# Designing a minibinder against a putative pre-16S rRNA nuclease

The binder covers a stretch of beta strands, with adjoining loops and flanking helices, on a putative pre-16S rRNA nuclease from Phycisphaerae. This surface mixes nonpolar side chains with acidic and basic ones. All structures and binding outcomes described here are computed, and none is measured in a laboratory.

Target sequence: MFNRGSHSMRYLAIDLGARRTGLAFGDDETVIATPHDTVVTSDPEQRLVLILREIEREQPDALVIGLPLNMDGTEGPGAKEARSVAEELTRRTGLTAHLADERLSTAEADEQMSGHGLTRKDKKNRRDALAAAAILRRFLESLNQPGDPDAASDASPN

Starting binder, a helical protein of 87 residues: SSEEELARLRRELAEWARKLAEKVRRSGDPEQQKLLPYAERFAEDPSVENARELLERYERMPAHVWMEYNEDIKRLMRLLGAVVRLR

Co-folded model of the target and the binder:
């Protein structure tokens, strides 16, 4: 059984993309993940600045960064970047940055992406924020399943 | 005190939930009107369960509805989280 001295935590989730980075926020008490926004830039330094601005605005207690994995569990394209961004955000903010396996949310994102090809630019931004929310929701759900350490990955920079 | 803070947060949550329902009710957009039953239910009982139903419906709305209500939804979910933390 878990400790009753609950330390309710608010999270900002980040789903990095080459041009579009989805953001979502939520907390472990309600286990609600709300799509937040999308950062649109191809410049990695500007992306970092914009993410830091969102962290300052939202004041989360911790971060969740999507970790792209291949279906066989090896790190996929973008995993090194995700780890690098997580480390830098922790260095700049002092917040723990959890790396979350995004394979578990891919089927839901793929369905939305199929309809996406017929949509306008705003629907792309919405889709990216929804993907970040799906990653966060699964992460929050894993925290509420005690006794399953594989369900909650932790990024070691903390 | 904790009890005073909880009561204040509950009033604030109820106020903003009612404001959301009013905003939706006054909209002339048929897509926005699809949120109304969920917004009204949440305003009558701002529970986690009703929040989830509202959010699930909101997530299926067109992008222009999402952009219109994004800040309202974020505020309500933060307030609900704060209420639940103190409960």
């Amino acid at each position: 059984m878990f400790n009753r001295g609950s330390h309710s935590m608010r999270y900002l989730a980040i789903d990095l993309g080459a041009r579009r980075t989805g953001l979502a926020f939520g907390d472990d008490e309600t286990v609600i993940a709300t799509p937040h926004d999308t950062v649109v830039t191809s410049d990695p330094e500007q992306r970092l600045v914009l993410i830091l601005r969102e962290i300052e605005r939202e004041q989360p207690d911790a971060l969740v960064i999507g970790l792209p994995l291949n279906m066989d569990g090896t790190e996929g394209p973008g995993a090194k970047e995700a780890r690098s961004v997580a480390e830098e955000l922790t260095r700049r903010t002092g917040l723990t940055a959890h790396l979350a396996d995004e394979r578990l949310s891919t089927a839901e994102a793929d369905e939305q992406m199929s309809g996406h090809g017929l949509t306008r630019k705003d629907k792309k931004n919405r889709r990216d924020a929804l993907a970040a929310a799906a990653i966060l929701r699964r992460f929050l759900e894993s925290l509420n399943q005690p006794g399953d350490p594989d369900a909650a990955s932790d990024a070691s920079p903390n | 005190s904790s009890e005073e803070e909880l009561a204040r947060l509950r009033r604030e949550l109820a106020e903003w939930a009612r404001k959301l329902a009013e905003k939706v009710r006054r909209s002339g957009d048929p897509e926005q009107q699809k949120l109304l039953p969920y917004a009204e239910r949440f305003a009558e009982d701002p529970s986690v369960e009703n929040a989830r139903e509202l959010l699930e419906r909101y997530e299926r709305m067109p992008a222009h509805v999402w952009m219109e209500y994004n800040e309202d939804i974020k505020r309500l979910m933060r307030l609900l989280g704060a209420v639940v933390r103190l409960r």

Each step makes one or more substitutions in the best design so far and is judged against that design. Substitutions always refer to the binder.

1. What does W66M/N70L do to the starting design? Prediction: the pair is deleterious and is dropped. Binder Trp66 rests against target Pro35, Arg126 and Ala129, whereas methionine keeps only Arg126 and adds Leu130. Position 70 only grazes target Pro35 and His36 with either side chain. Losing the aromatic ring may be the cost, though the two substitutions are not separated.

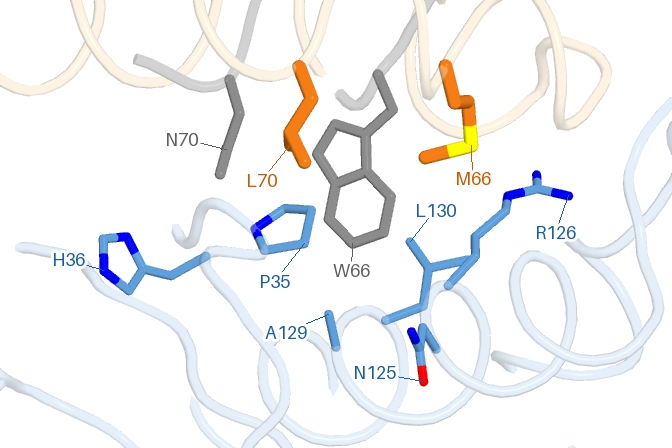
W66M/N70L near target Pro35, His36, Arg126 and Ala129, with old side chains gray, new ones orange and target residues blue. Dashes in these pictures mark polar contacts in a single prediction; some don't hold up in repeat predictions, and the text doesn't count them.

2. How does R52K fare? Prediction: it is neutral, so Arg52 stays. Lysine keeps the hydrogen bond to the backbone of target Thr30 and adds contacts with Val31 and Ile32. Either long, basic side chain seems able to serve here on binder helix 3.

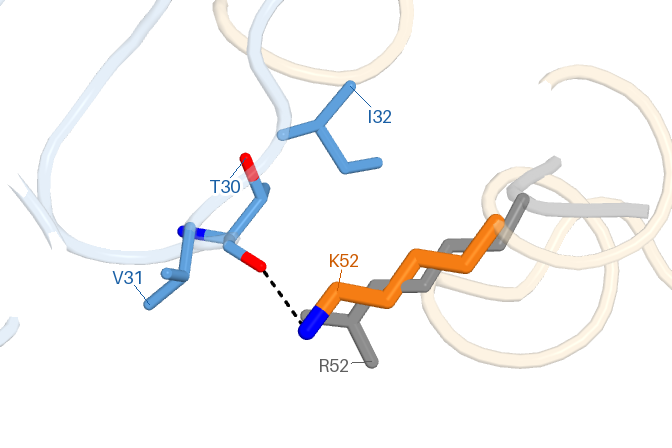
R52K beside target Thr30, Val31 and Ile32.

3. What follows from K74L? Prediction: the variant binds more tightly and becomes the best design so far. On binder helix 4, lysine meets only target His36, while leucine also reaches Phe25 and Glu58. A nonpolar side chain probably suits the two target rings better than a charged one. Nearby, binder Glu71 gains a salt bridge to target Arg57.

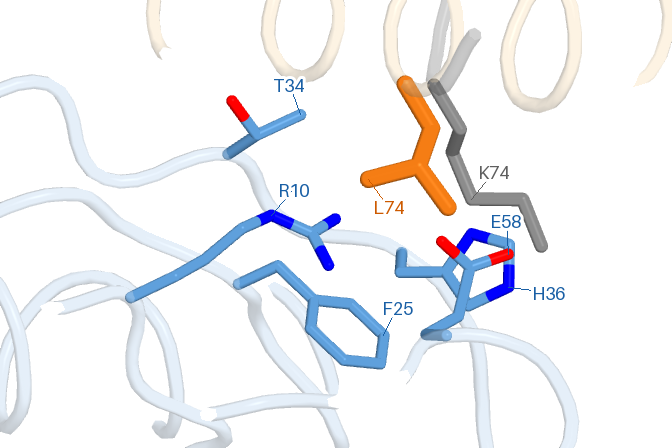
K74L with target Phe25, His36 and Glu58.

4. What is the effect of V84N? Prediction: binding is weaker, and Val84 stays. Near the end of helix 4, valine lies against target Glu29 and Thr30, but asparagine retains only Thr30. The polar amide may fit this loop less well than valine's methyl groups.

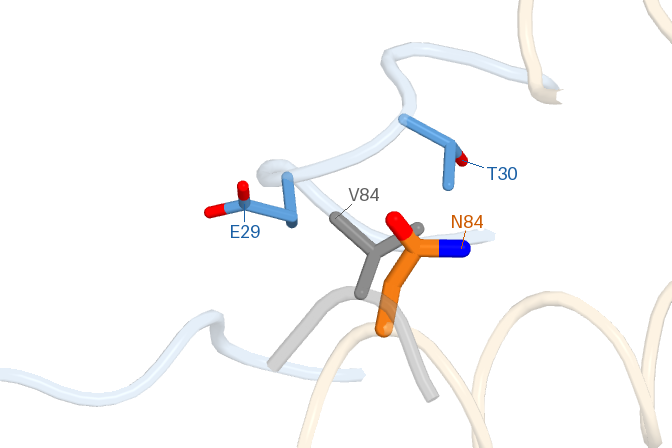
V84N beside target Glu29 and Thr30.

5. How does the design respond to S2E/L80K? Prediction: the pair is strongly deleterious and is discarded. Position 2 has no lasting target contact in either form, and Leu80 only brushes target Ile32, a contact lysine loses. Elsewhere, the salt bridge from binder Glu71 to target Arg57 disappears. The contacts at the substituted sites do not explain so large a loss.

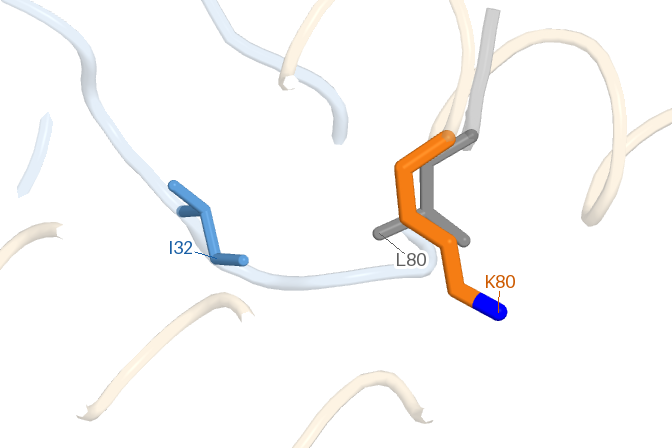
L80K near target Ile32.

6. What happens with E59D/R78M? Prediction: the variant binds far more weakly and is not kept. Binder Glu59 lies against target Pro35 and Leu130 and pairs with Arg137, while binder Arg78 forms a salt bridge with target Glu58. The variant cannot be placed reliably on the target, so its contacts are unknown. Either the shorter acid or the lost positive charge could be responsible.

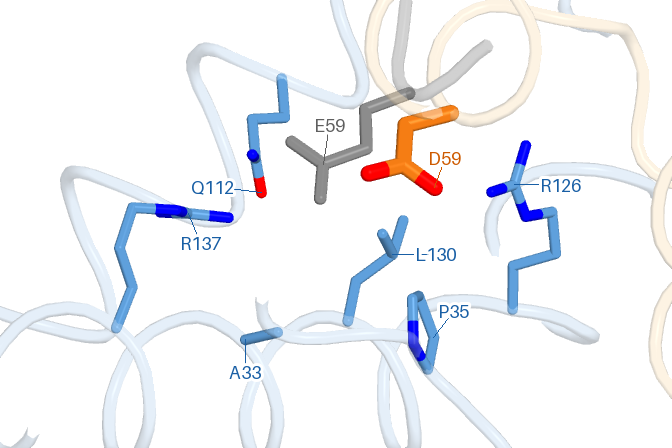
E59D with target Pro35, Arg126, Leu130 and Arg137.

7. What about R78E alone? Prediction: it is strongly deleterious, so Arg78 remains. The salt bridge with target Glu58 gives way to two neighbouring negative charges, and binder Leu55, Glu59 and Glu71 also lose contacts. Repulsion from target Glu58 plausibly outweighs any relief from removing a positive charge beside target Arg10.

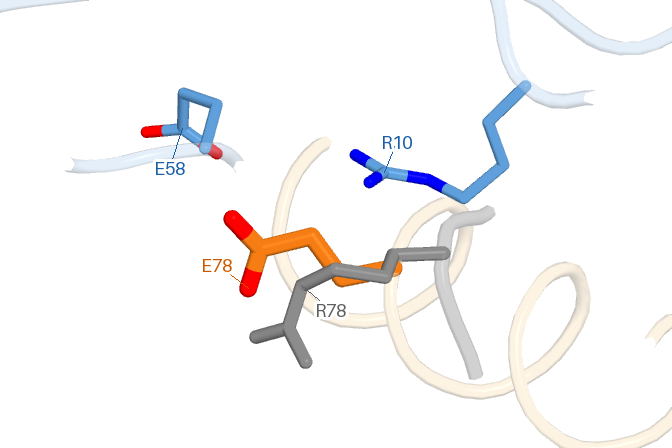
R78E with target Arg10 and Glu58.

8. How does E59A affect binding? Prediction: it becomes much weaker, and Glu59 is retained. Alanine preserves the hydrogen bond from the binder's backbone to target Arg126, but loses target Pro35, Leu130 and the salt bridge to Arg137. The backbone bond alone appears insufficient at this helix 3 position.

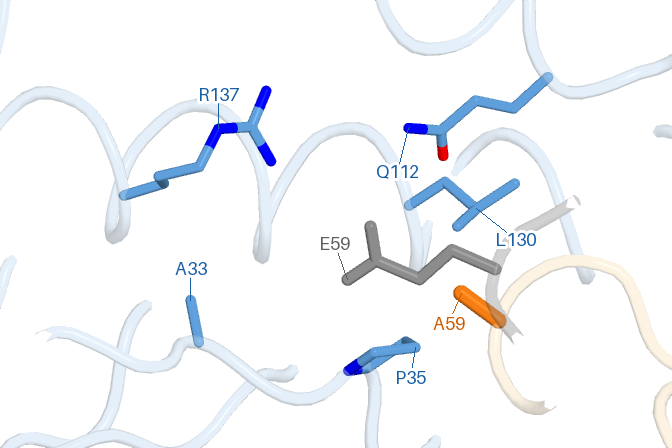
E59A with target Pro35, Leu130 and Arg137.

9. What does R52Q/I73E do? Prediction: the pair is highly deleterious and is set aside. Binder Arg52 contacts target Thr30 and Ile32, while binder Ile73 only skims target Thr34. No dependable bound arrangement emerges for the variant. A charge at position 73 might disturb the binder's own packing, but neither substitution is tested alone.

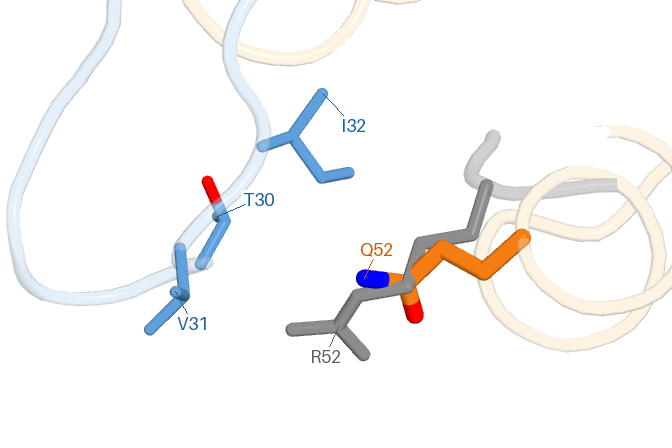
R52Q beside target Thr30, Val31 and Ile32.

10. What comes of E59M? Prediction: the substitution is neutral, and Glu59 stays. Methionine gives up the salt bridge to target Arg137 but keeps the contacts with Pro35, Leu130 and Arg126. Together with step 8, this suggests that reaching the target's nonpolar Pro35 and Leu130 matters more than carrying a charge.

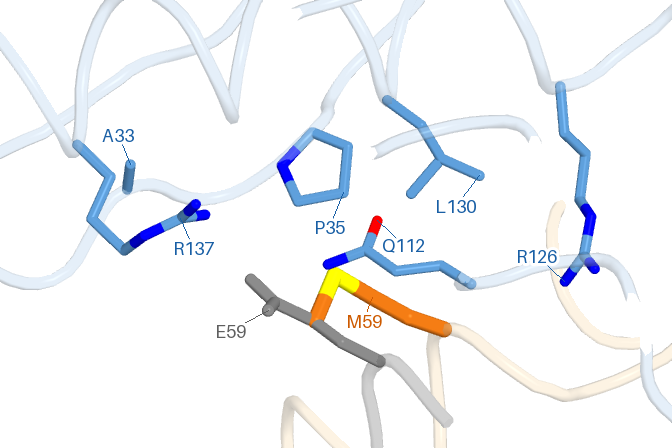
E59M with target Pro35, Arg126, Leu130 and Arg137.

11. How does V84A compare? Prediction: the variant binds more weakly and is dropped. Alanine keeps target Glu29 but loses Thr30, and a new salt bridge from binder Arg85 to target Asp27 does not make up the difference. As in step 4, valine's advantage seems to lie in covering both loop residues.

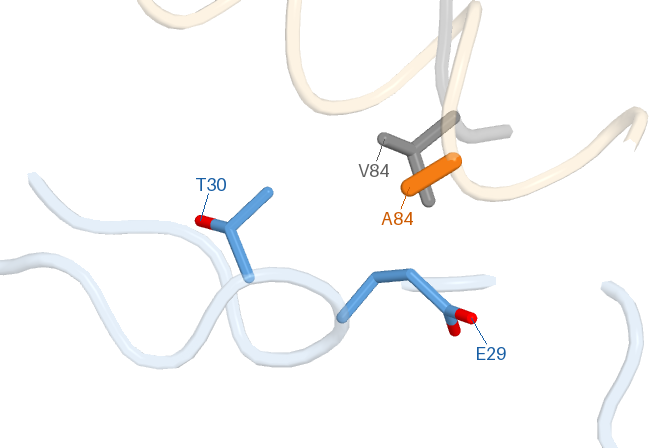
V84A beside target Glu29 and Thr30.

12. What is the result of R85Q? Prediction: it is strongly deleterious, so Arg85 stays. Arginine rests on target Ser8. Glutamine forms hydrogen bonds to the backbone of target Gly5, Ser6 and Ser8 and touches His7 and Glu29, while binder Val84 loses target Thr30. These changes do not readily explain the large loss, and they show that added contacts need not improve a design.

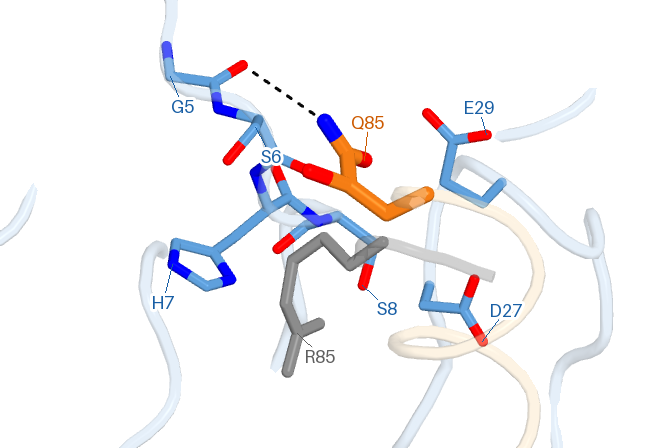
R85Q with target Gly5, Ser6, His7, Ser8 and Glu29.

13. How does W66F fare? Prediction: the variant binds much more tightly and becomes the best design so far, carrying W66F/K74L. Phenylalanine meets the same target residues as tryptophan: Pro35, Arg126, Ala129 and Leu130. Binder Ala63 gains a contact with target Lys123. The smaller ring may let helix 4 seat better, although the contacts alone do not account for the size of the gain.

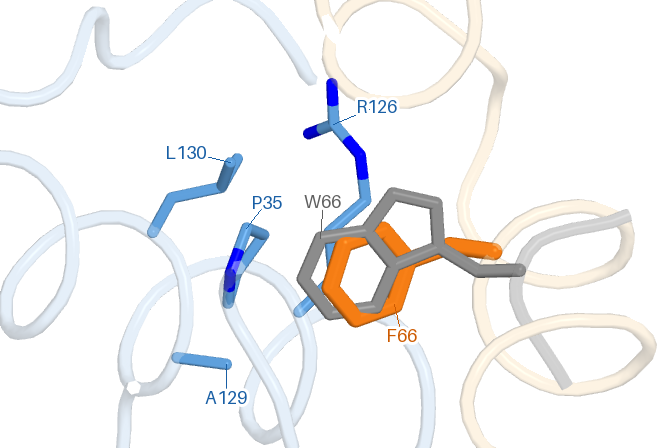
W66F among target Pro35, Arg126, Ala129 and Leu130.

14. What happens with L55V/R78K? Prediction: the pair is neutral and is not carried forward. Binder position 55 shifts from target Thr34 to Ile32. Lys78 keeps the salt bridge with target Glu58 and leans on Phe25 in place of Arg10. This fits the idea that positive charge is what matters at position 78, though the two substitutions could offset each other.

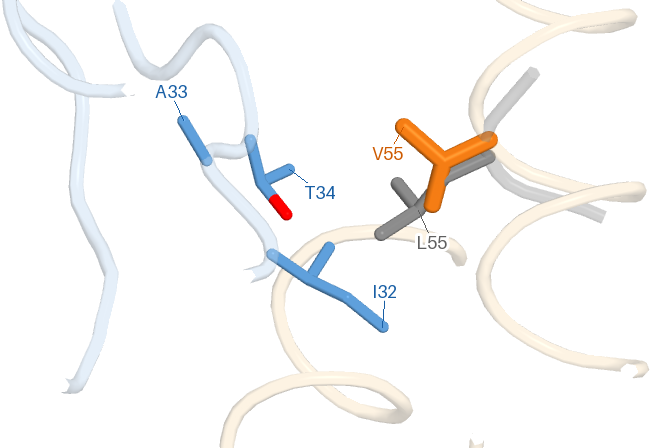
L55V beside target Ile32, Ala33 and Thr34.

15. What is the effect of L74A/M77I? Prediction: binding is far weaker, and both substitutions are dropped. Ala74 keeps target Phe25 but loses His36 and Glu58, while Ile77 keeps target Ile32 but loses Thr34. Shorter side chains probably leave the target's strands less well covered, but the share due to each is unknown.

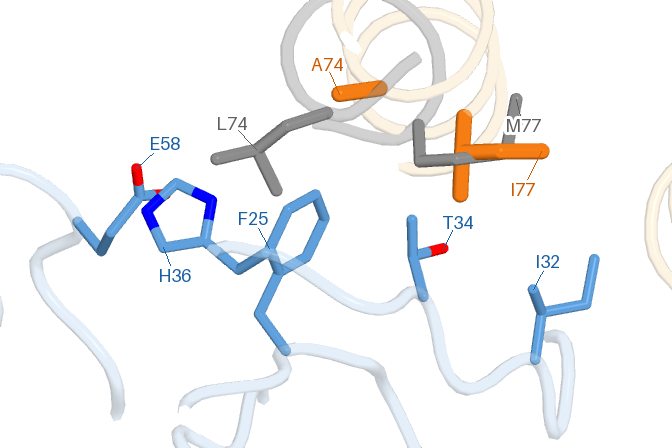
L74A/M77I with target Phe25, Ile32, Thr34, His36 and Glu58.

16. How does the design respond to E71L/M77L? Prediction: the pair is strongly deleterious and is not kept. Leu71 removes a negative charge near target Asp37 and makes only glancing contact with His36. Leu77 meets target Ile32 and Thr34, as methionine does. The contacts offer no clear reason for the loss.

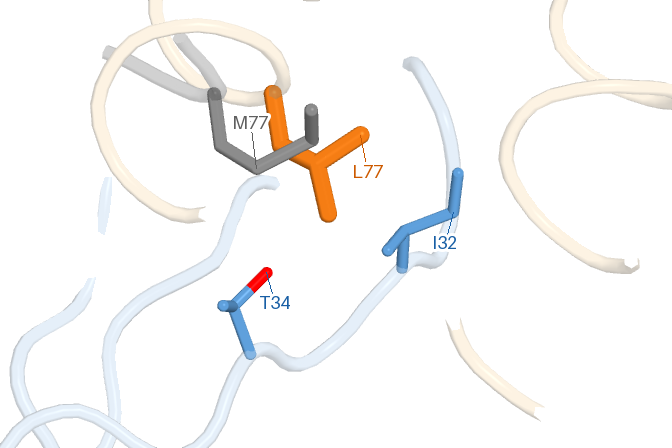
M77L beside target Ile32 and Thr34.

17. What follows from L74Y/R78Q? Prediction: the variant binds much more weakly and is discarded. Binder Leu74 and Arg78 both engage target Glu58, but the modelled placement of the variant is too uncertain to give new contacts. Tyrosine may be too bulky beside target Phe25 and His36, and glutamine cannot form a salt bridge. Either could contribute.

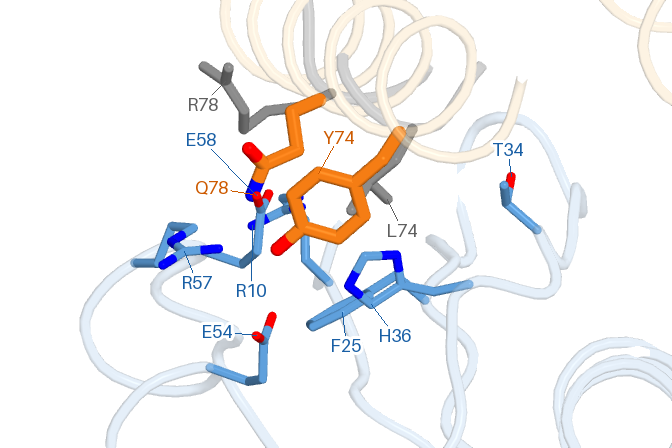
L74Y/R78Q laid onto the earlier design's pose, with target Arg10, Phe25, His36 and Glu58.

18. What does L55V/M67F do? Prediction: the pair is beneficial, and both substitutions are kept. Val55 again trades target Thr34 for Ile32, and binder Leu80 gains target Thr30. Phe67 lies against target Asp122, Asn125 and Arg126, as methionine does, perhaps offering them a broader, more rigid face. Step 14 pairs L55V with a different substitution, so neither change here can be credited alone.

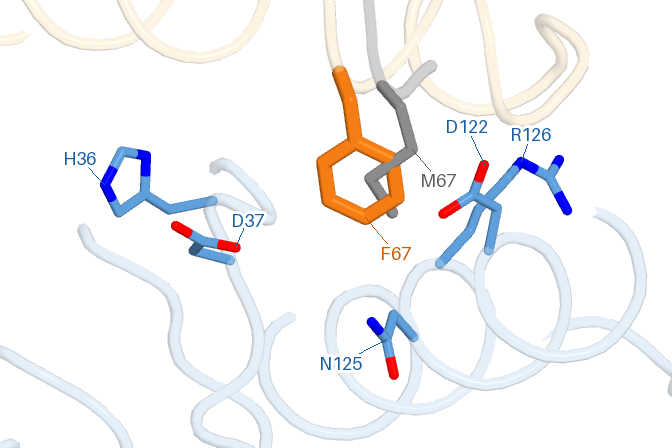
M67F with target Asp122, Asn125 and Arg126.

The best design overall carries L55V/W66F/M67F/K74L and is predicted to bind much more tightly than the starting binder.

Final sequence: SSEEELARLRRELAEWARKLAEKVRRSGDPEQQKLLPYAERFAEDPSVENARELVERYERMPAHVFFEYNEDILRLMRLLGAVVRLR

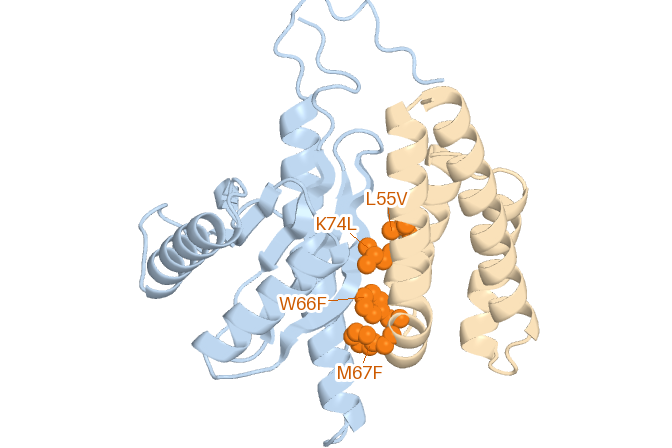
The final complex, with the target pale blue, the binder pale orange and the side chains that differ from the start as orange spheres.

Against this target, the predictions favor well-fitted nonpolar side chains along binder helix 4. The clearest preferences are phenylalanine at position 66, against target Pro35, Arg126 and Ala129, and leucine at 74, against target Phe25, His36 and Glu58. Binder Val55 and Phe67 are favored as a pair. Position 59 appears to need the reach of glutamate or methionine to meet target Pro35 and Leu130, and valine at 84 spans the target's Glu29 and Thr30. Among charged positions, the predictions favor a basic residue at 78 facing target Glu58, arginine or lysine at 52 for the backbone of target Thr30, and arginine over glutamine at 85.

They argue against an acid at binder position 78, alanine at 59, and alanine or asparagine at 84. Binder Glu71, Ile73, Met77 and Leu80 are also safest left alone, though that evidence comes only from paired substitutions, as does the case against alanine or tyrosine at 74.